# Editing a nanobody against a LysR family regulator

The target was a LysR family transcriptional regulator from Bacillota, possibly a single domain of it.

Target sequence: MELRQLSYFTTIVNEGNISQAAKKLNISQPPLSHQMKLLEAELGVTLFERGSRHIRLTPAGKTFYDRALAILDLSQTARTELTAQKQEIQGVVRLGIISSAVDL

Starting nanobody, numbered sequentially like the target: QVQLQESGGGLVQAGGSLRLSCAASGSTSGIIGMGWYRQAPGKQRELVAAIYRGDLKVYANSVKGRFTISRDNAANTVYLQMNSLKPEDTAVYYCNVRILVDATRFYNYWGQGTQVTVSS

Modelled complex:
């Protein structure tokens, strides 16, 4: 499971339309759709309701959306904290890494 | 536009407890997470605790087991129960709200900060 796949998934949901999500991500629809099928296969669940003209999430899709948003936000937070620590760099000391276990 | 109103800071002796609260108002429909950061003098601002959609909670290692984050969804209010306070917890505590503003971007709103001082 890749952060890219989470970004693709959340973008589709947020745009409500796979064509607009592809434009936002600067890629074409076929690789975007393919990555979503790979993600569903890896998770062993269906994230999108079949037969809908508009993007609609299954119950598993709603749960995964909430988790994907949190993972993406924490990833960006970690990067921001590391950038803000450059004033106190001491050799190999790493600060700004969230060292707590994520309580999923 | 989101407005944040923080309360609950103050002076407390080591081993004591405080409860922080932060109410979000305004354009709150895009909130994906709420939480608390802190900044001690001469230190960088650091995450203390956050609560995301679906009740996912995250804590810094230094506070895990002592601090508890919770929320009231109806009031868009987040709470931080701080128990077993140590002098090292002395800092300005900032409420933070994370909002999804377009399909790929998160925006942060910050409170004004509330001082927590833990004396020996």
């Amino acid at each position: 499971m890749e952060l890219r796949q989470l970004s693709y998934f959340t973008t589709i949901v947020n745009e409500g339309n796979i064509s607009q999500a592809a434009k936002k991500l600067n890629i074409s629809q076929p690789p975007l759709s393919h990555q979503m099928k790979l993600l569903e296969a890896e998770l062993g669940v269906t994230l999108f309701e079949r037969g809908s003209r508009h993007i609609r999430l299954t119950p598993a899709g709603k749960t995964f959306y909430d988790r994907a948003l949190a993972i993406l936000d924490l990833s960006q937070t970690a990067r921001t904290e590391l950038t803000a620590q450059k004033q106190e760099i001491q050799g190999v000391v790493r600060l700004g890494i969230i060292s707590s276990a994520v309580d999923l | 536009q989101v407005q944040l109103q923080e309360s609950g800071g103050g002076l407390v002796q080591a081993g004591g407890s405080l409860r922080l609260s932060c109410a979000a108002s305004g354009s709150t429909s895009g909130i994906i997470g709420m939480g608390w950061y802190r900044q001690a003098p001469g230190k960088q601002r650091e995450l203390v605790a956050a609560i995301y959609r679906g009740d996912l909670k995250v804590y810094a290692n230094s506070v895990k087991g002592r601090f508890t984050i919770s929320r009231d969804n109806a009031a868009n209010t987040v709470y931080l129960q701080m128990n077993s306070l140590k002098p090292e917890d002395t800092a300005v505590y900032y409420c933070n709200v994370r909002i999804l503003v377009d399909a790929t971007r998160f925006y942060n709103y910050w409170g004004q900060g509330t001082q927590v001082t833990v004396s020996s």

All structures and binding effects here were computed rather than measured, and they could be mistaken.

## Round 1

The nanobody received I32S in CDR1, Y52F in CDR2 and D102E in CDR3. The starting design could not be placed reliably on the target, so the old residues had no known partners.

The predictions suggested that these edits might make the binder less potent. Shedding a hydrophobic side chain and a hydroxyl while lengthening an acid left the pose uncertain, and the starting sequence remained the working design.

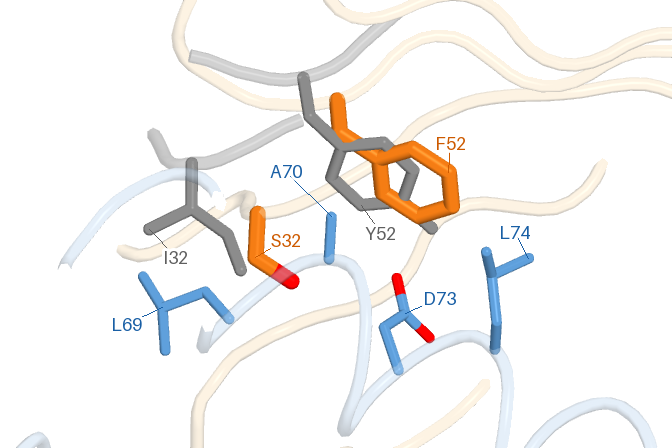
Y52F and I32S are shown with target L69, A70, D73 and L74, with old side chains gray, new ones orange and target residues blue. The close-ups each come from a single predicted structure, whose polar contacts are dashed; the text follows the consensus of the predictions, so the two can differ.

## Round 2

R53T in CDR2 accompanied D102N and A103P in CDR3, removing two charges and restricting the loop backbone. The original residues had no assignable contacts.

When the edits entered the working design, predicted binding declined. No dependable pose emerged to explain why, and they were dropped.

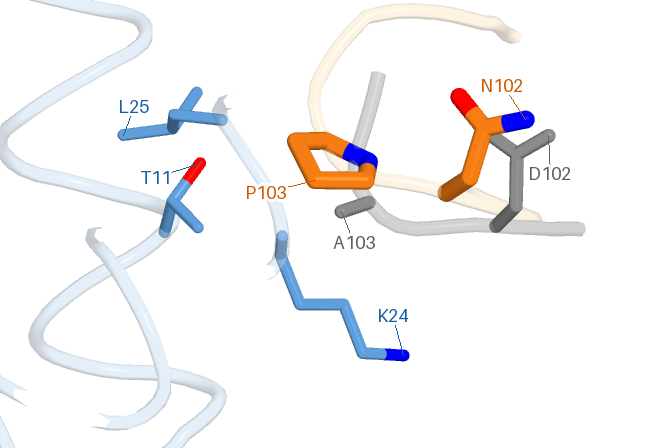
A103P and D102N are shown with target T11, K24 and L25.

## Round 3

I32W enlarged a CDR1 residue, L56G removed a CDR2 side chain, and F106K put a charge in CDR3. What the old residues touched was unknown.

The combination was predicted to be unfavorable and was discarded. The pose stayed unresolved, although losing leucine and phenylalanine may have cost useful nonpolar surface.

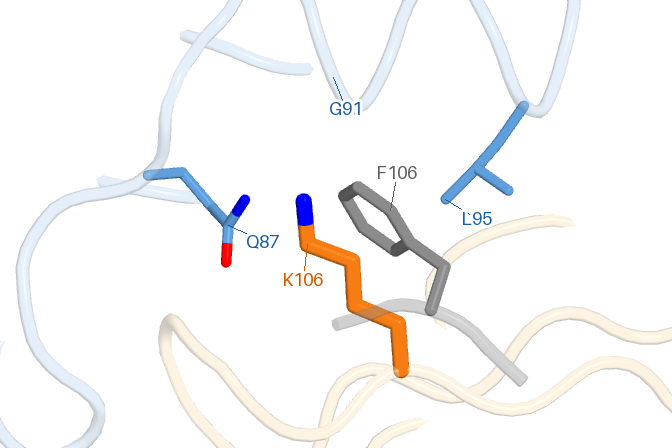
F106K is shown with target Q87, G91 and L95.

## Round 4

Y52H and Y59I replaced two CDR2 tyrosines, while R98Q neutralized a CDR3 arginine. None had an established partner.

With these edits, modelled binding was weakened. The variant also lacked a credible pose, so the loss could not be traced, and the working design stood.

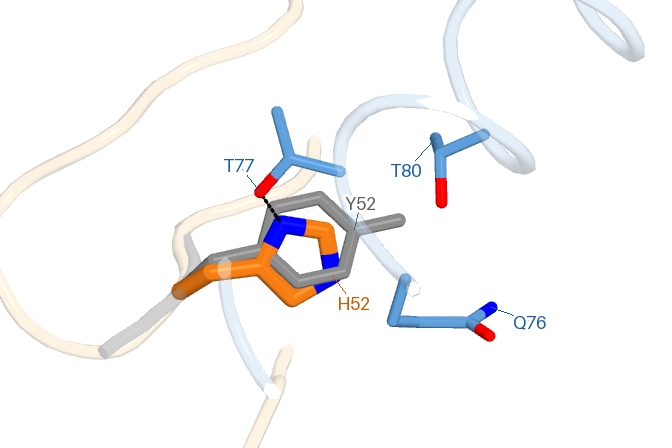
Y52H is shown with target Q76, T77 and T80.

## Round 5

R53H in CDR2 and R98Y in CDR3 exchanged two arginines, whose contacts were undefined, for aromatic residues.

The pair appeared to lower predicted potency and was set aside. Rings lack arginine's flexibility and dependable positive charge, but no reliable complex showed whether that mattered.

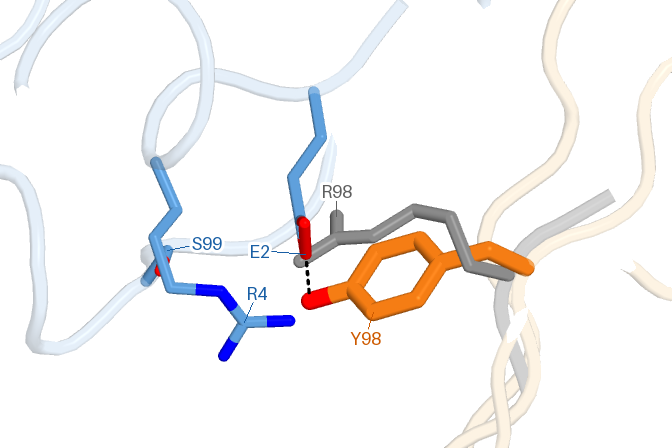
R98Y is shown with target E2, R4 and S99.

## Round 6

Y52N in CDR2 and F106I in CDR3 removed two aromatic rings, neither with known contacts.

Computed binding fell when the pair was introduced, so it was not kept. The pose remained uncertain; the smaller side chains may simply have offered less surface for packing.

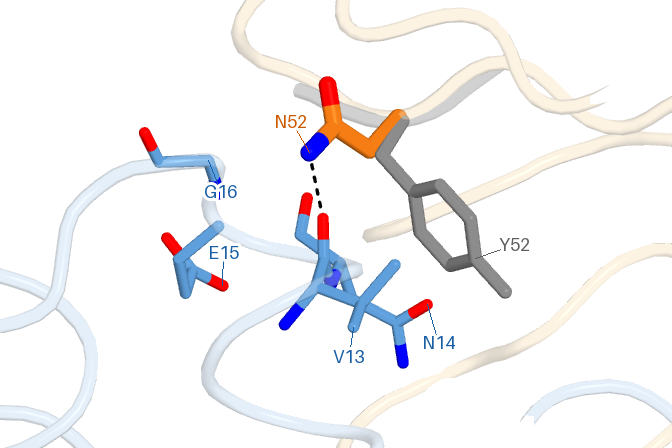
Y52N is shown with target V13, N14, E15 and G16.

## Round 7

L56M in CDR2 joined R98L and F106L in CDR3, putting nonaromatic hydrophobic side chains at three positions without defined partners.

The set was unfavorable for predicted binding and was rejected. No convincing pose appeared, suggesting that hydrophobicity alone was insufficient at these positions.

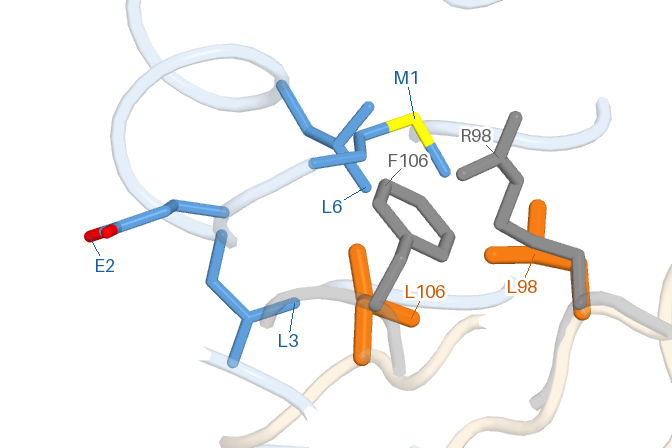
F106L and R98L are shown with target M1, E2, L3 and L6.

## Round 8

R53D and Y59D added acids to CDR2, and D102G removed one from CDR3. The old side chains could not be located against the target.

Binding was predicted to be weakened, and the edits were abandoned. Without a trustworthy pose, the effects of charge and loop flexibility could not be separated.

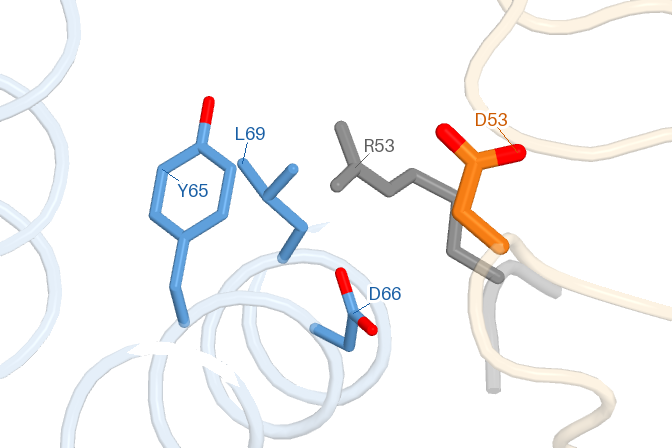
R53D is shown with target Y65, D66 and L69.

## Round 9

Y52R in CDR2 and D102Y in CDR3 made the binder more positive and moved an aromatic ring between loops. Neither original residue had known contacts.

The calculations indicated that the pair might reduce potency. Its placement was still doubtful, leaving the cause open, and the working design was unchanged.

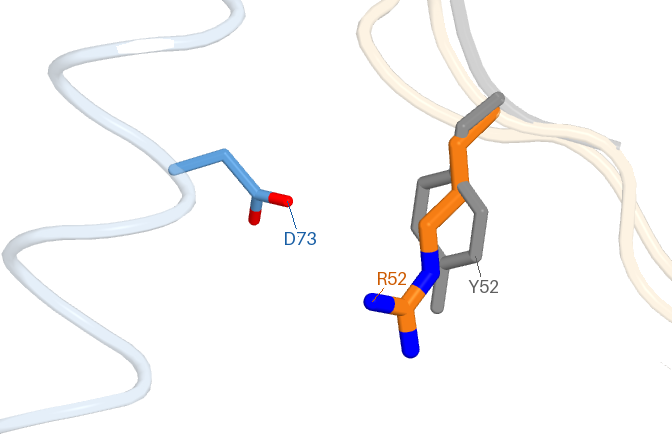
Y52R is shown with target D73.

## Round 10

G54E gave a CDR2 glycine an acidic side chain, while D102T and A103N put neutral polar groups in CDR3. The earlier contacts were undetermined.

On introducing these edits, predicted binding declined, and they were dropped. Replacing glycine may have constrained the CDR2 turn, though no firm pose supported this.

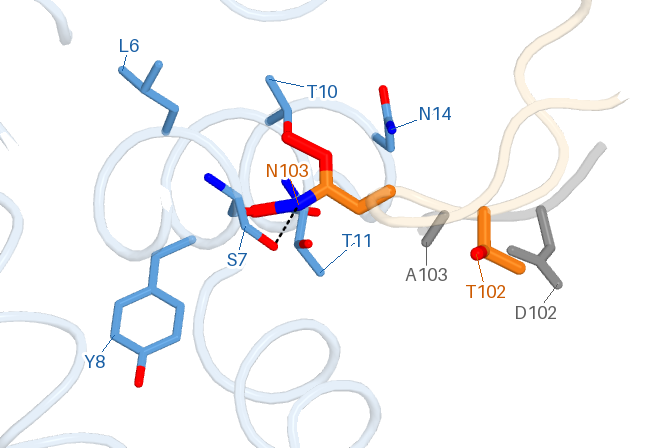
A103N and D102T are shown with target L6, S7, Y8, T10, T11 and N14.

## Round 11

R53I and K57T removed positive charges from CDR2, and A103V enlarged a CDR3 side chain. None of the old residues had an identified partner.

Together the edits were computed to be unfavorable and were not retained. The complex stayed poorly defined, so no single edit could be blamed.

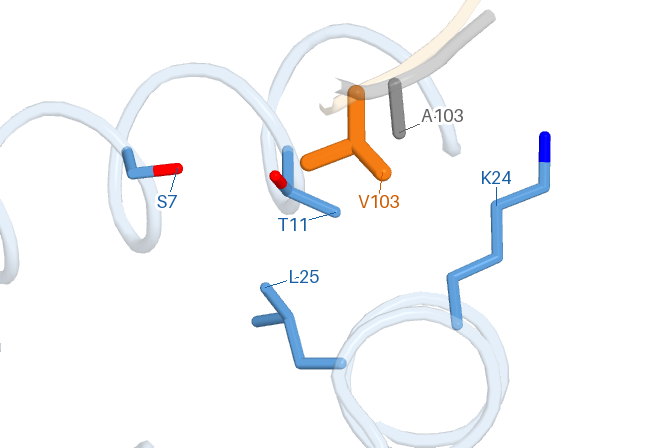
A103V is shown with target S7, T11, K24 and L25.

## Round 12

R53N in CDR2 was combined with A103V and T104S in CDR3. The original residues again had no assignable contacts.

With these edits, predicted binding was improved, and the variant became the working design. A credible pose now emerged. Binder V103 rested against target K24 and L25, where its branched side chain could meet nonpolar carbons. Binder S104 hydrogen-bonded to target S7 and lay against L72, while binder N53 only grazed target D66 and R67.

A103V had also appeared in round 11, so it did not guarantee a gain. The combination probably mattered, but no edit was tested alone.

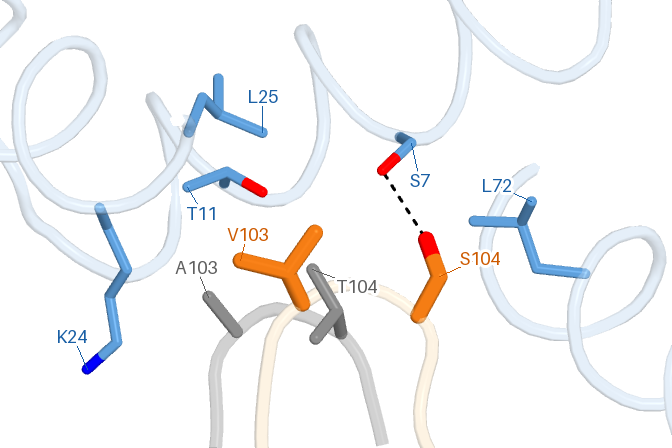
A103V and T104S are shown with target S7, T11, K24, L25 and L72.

## Round 13

V58I lengthened a CDR2 side chain that just brushed target L74. N108G removed a CDR3 side chain with no lasting target contact.

The pair was predicted to make the binder far more potent and was carried forward. Binder I58 now packed against target L74, plausibly because its extra carbon closed a gap between hydrophobic surfaces. Binder G108 made no steady contact but might have eased the loop's conformation, so the gain could not be assigned to V58I alone.

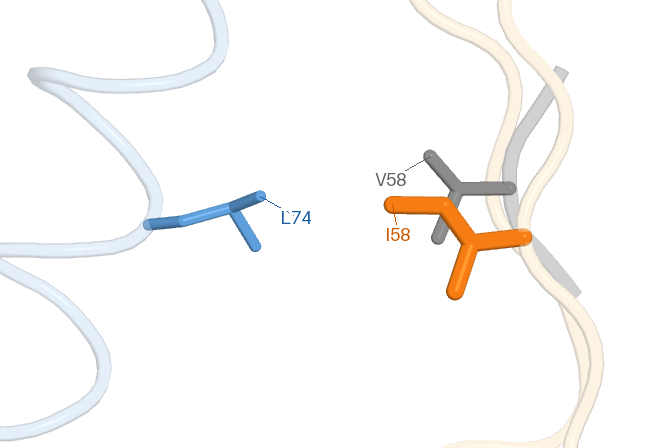
V58I is shown with target L74.

## Round 14

G33A in CDR1 accompanied I99K and R105K in CDR3. Binder G33 and I99 had no persistent contacts, and R105 lightly touched target Q76.

When these edits entered the working design, modelled binding improved, and all were kept. Binder A33 and K99 still lacked steady partners, and K105 only skimmed target Q76. The contacts did not explain the gain, which may have come indirectly from loop shape or charge.

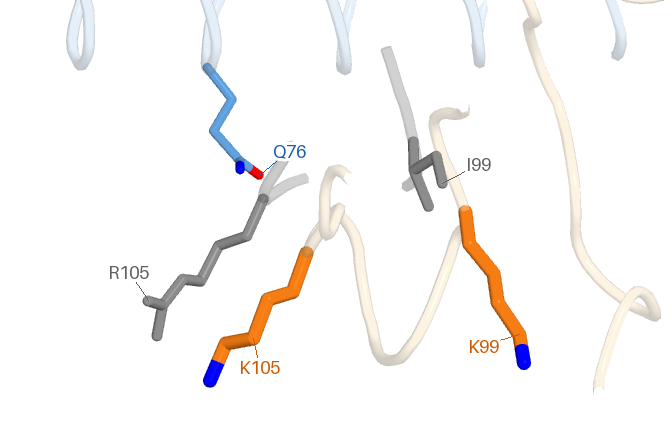
R105K and I99K are shown with target Q76.

## Round 15

The edits were Y52S in CDR2 and L100F and F106I in CDR3. Binder Y52 had packed against target A70, D73 and L74 and hydrogen-bonded to D73. Binder L100 had leaned on target L69. Binder F106 had covered target L69, L72, D73 and Q76, with a backbone hydrogen bond to Q76.

The set was predicted to be strongly unfavorable and was discarded. The pose became unreliable again. Serine probably could not match tyrosine's reach, nor isoleucine the broad face of phenylalanine, while F100 may have crowded target L69. Every earlier variant that replaced binder Y52 or F106 had also fared worse, although always alongside other edits.

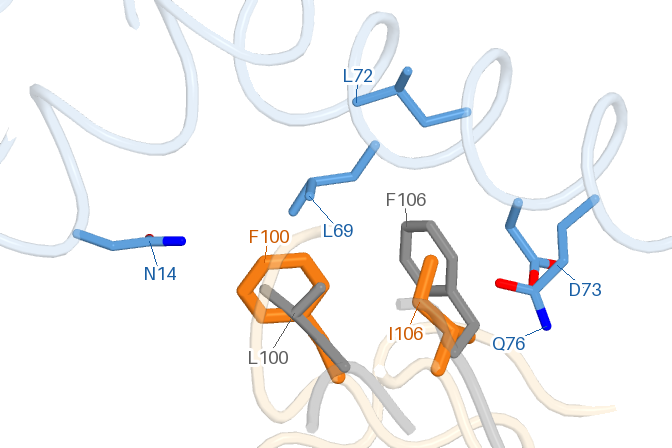
F106I and L100F are shown with target N14, L69, L72, D73 and Q76.

## Round 16

K57E and Y59N in CDR2, with Y107E in CDR3, made the binder more negative. None of the old residues touched the target consistently.

Predicted binding was left essentially unchanged, and the working design was retained. The new residues also lacked steady contacts, which probably explained the tolerance. The pose nevertheless shifted: binder I32 gained packing on target L69, while binder L100 lost it and binder L56 lost its packing on target R67.

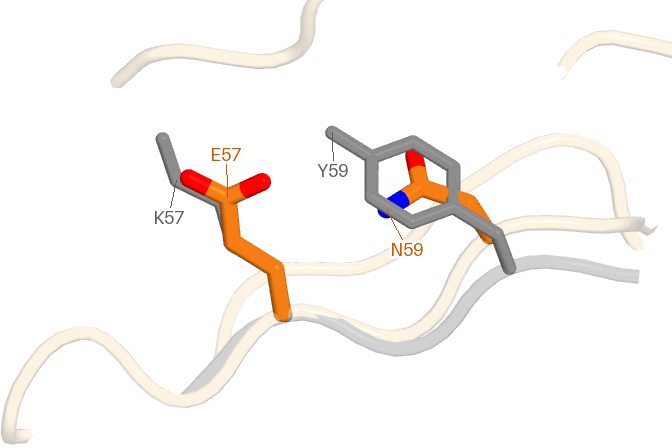
Y59N and K57E are shown, with no target residue near enough to be drawn.

## The resulting design

The best design came from round 14 and carried G33A, R53N, V58I, I99K, A103V, T104S, R105K and N108G. It was predicted to bind far better than the start, with moderate confidence in its interface.

Final sequence: QVQLQESGGGLVQAGGSLRLSCAASGSTSGIIAMGWYRQAPGKQRELVAAIYNGDLKIYANSVKGRFTISRDNAANTVYLQMNSLKPEDTAVYYCNVRKLVDVSKFYGYWGQGTQVTVSS

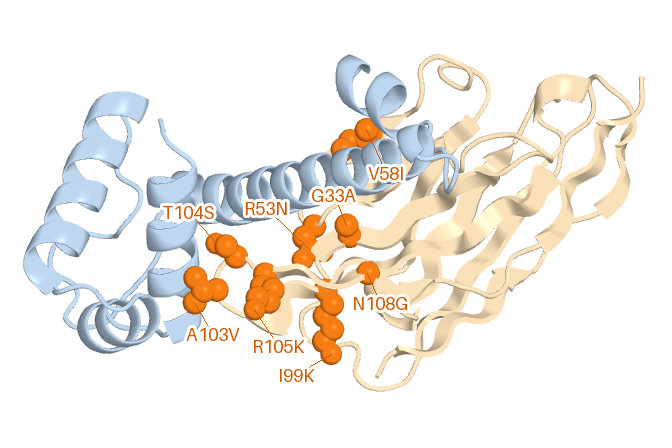
The final complex is shown with the target pale blue, the binder pale orange and the side chains that differ from the start as orange spheres.

## What this target wants from a binder

The predictions favored covering the target's helical face from R67 to T77. Aromatic binder residues Y52 and F106 lay at its center, with L100 against target L69 and I58 against target L74. Target D73 accepted a hydrogen bond from binder Y52, a salt bridge from R98 and packing from I32. Binder R98 also hydrogen-bonded to target T77, making a long, positive donor a good fit there.

At the edges, the models favored a compact hydrophobic residue at binder 103 against target K24 and a small hydroxyl at binder 104 for target S7. Binder L56 and the backbone of G54 engaged target R67, while framework Q44 hydrogen-bonded to target E88.

Binder positions 57, 59 and 107 appeared tolerant of polar or acidic residues. The predictions argued against losing Y52, R98 or F106, or enlarging L100. Since every round combined edits, these remain inferences about individual positions.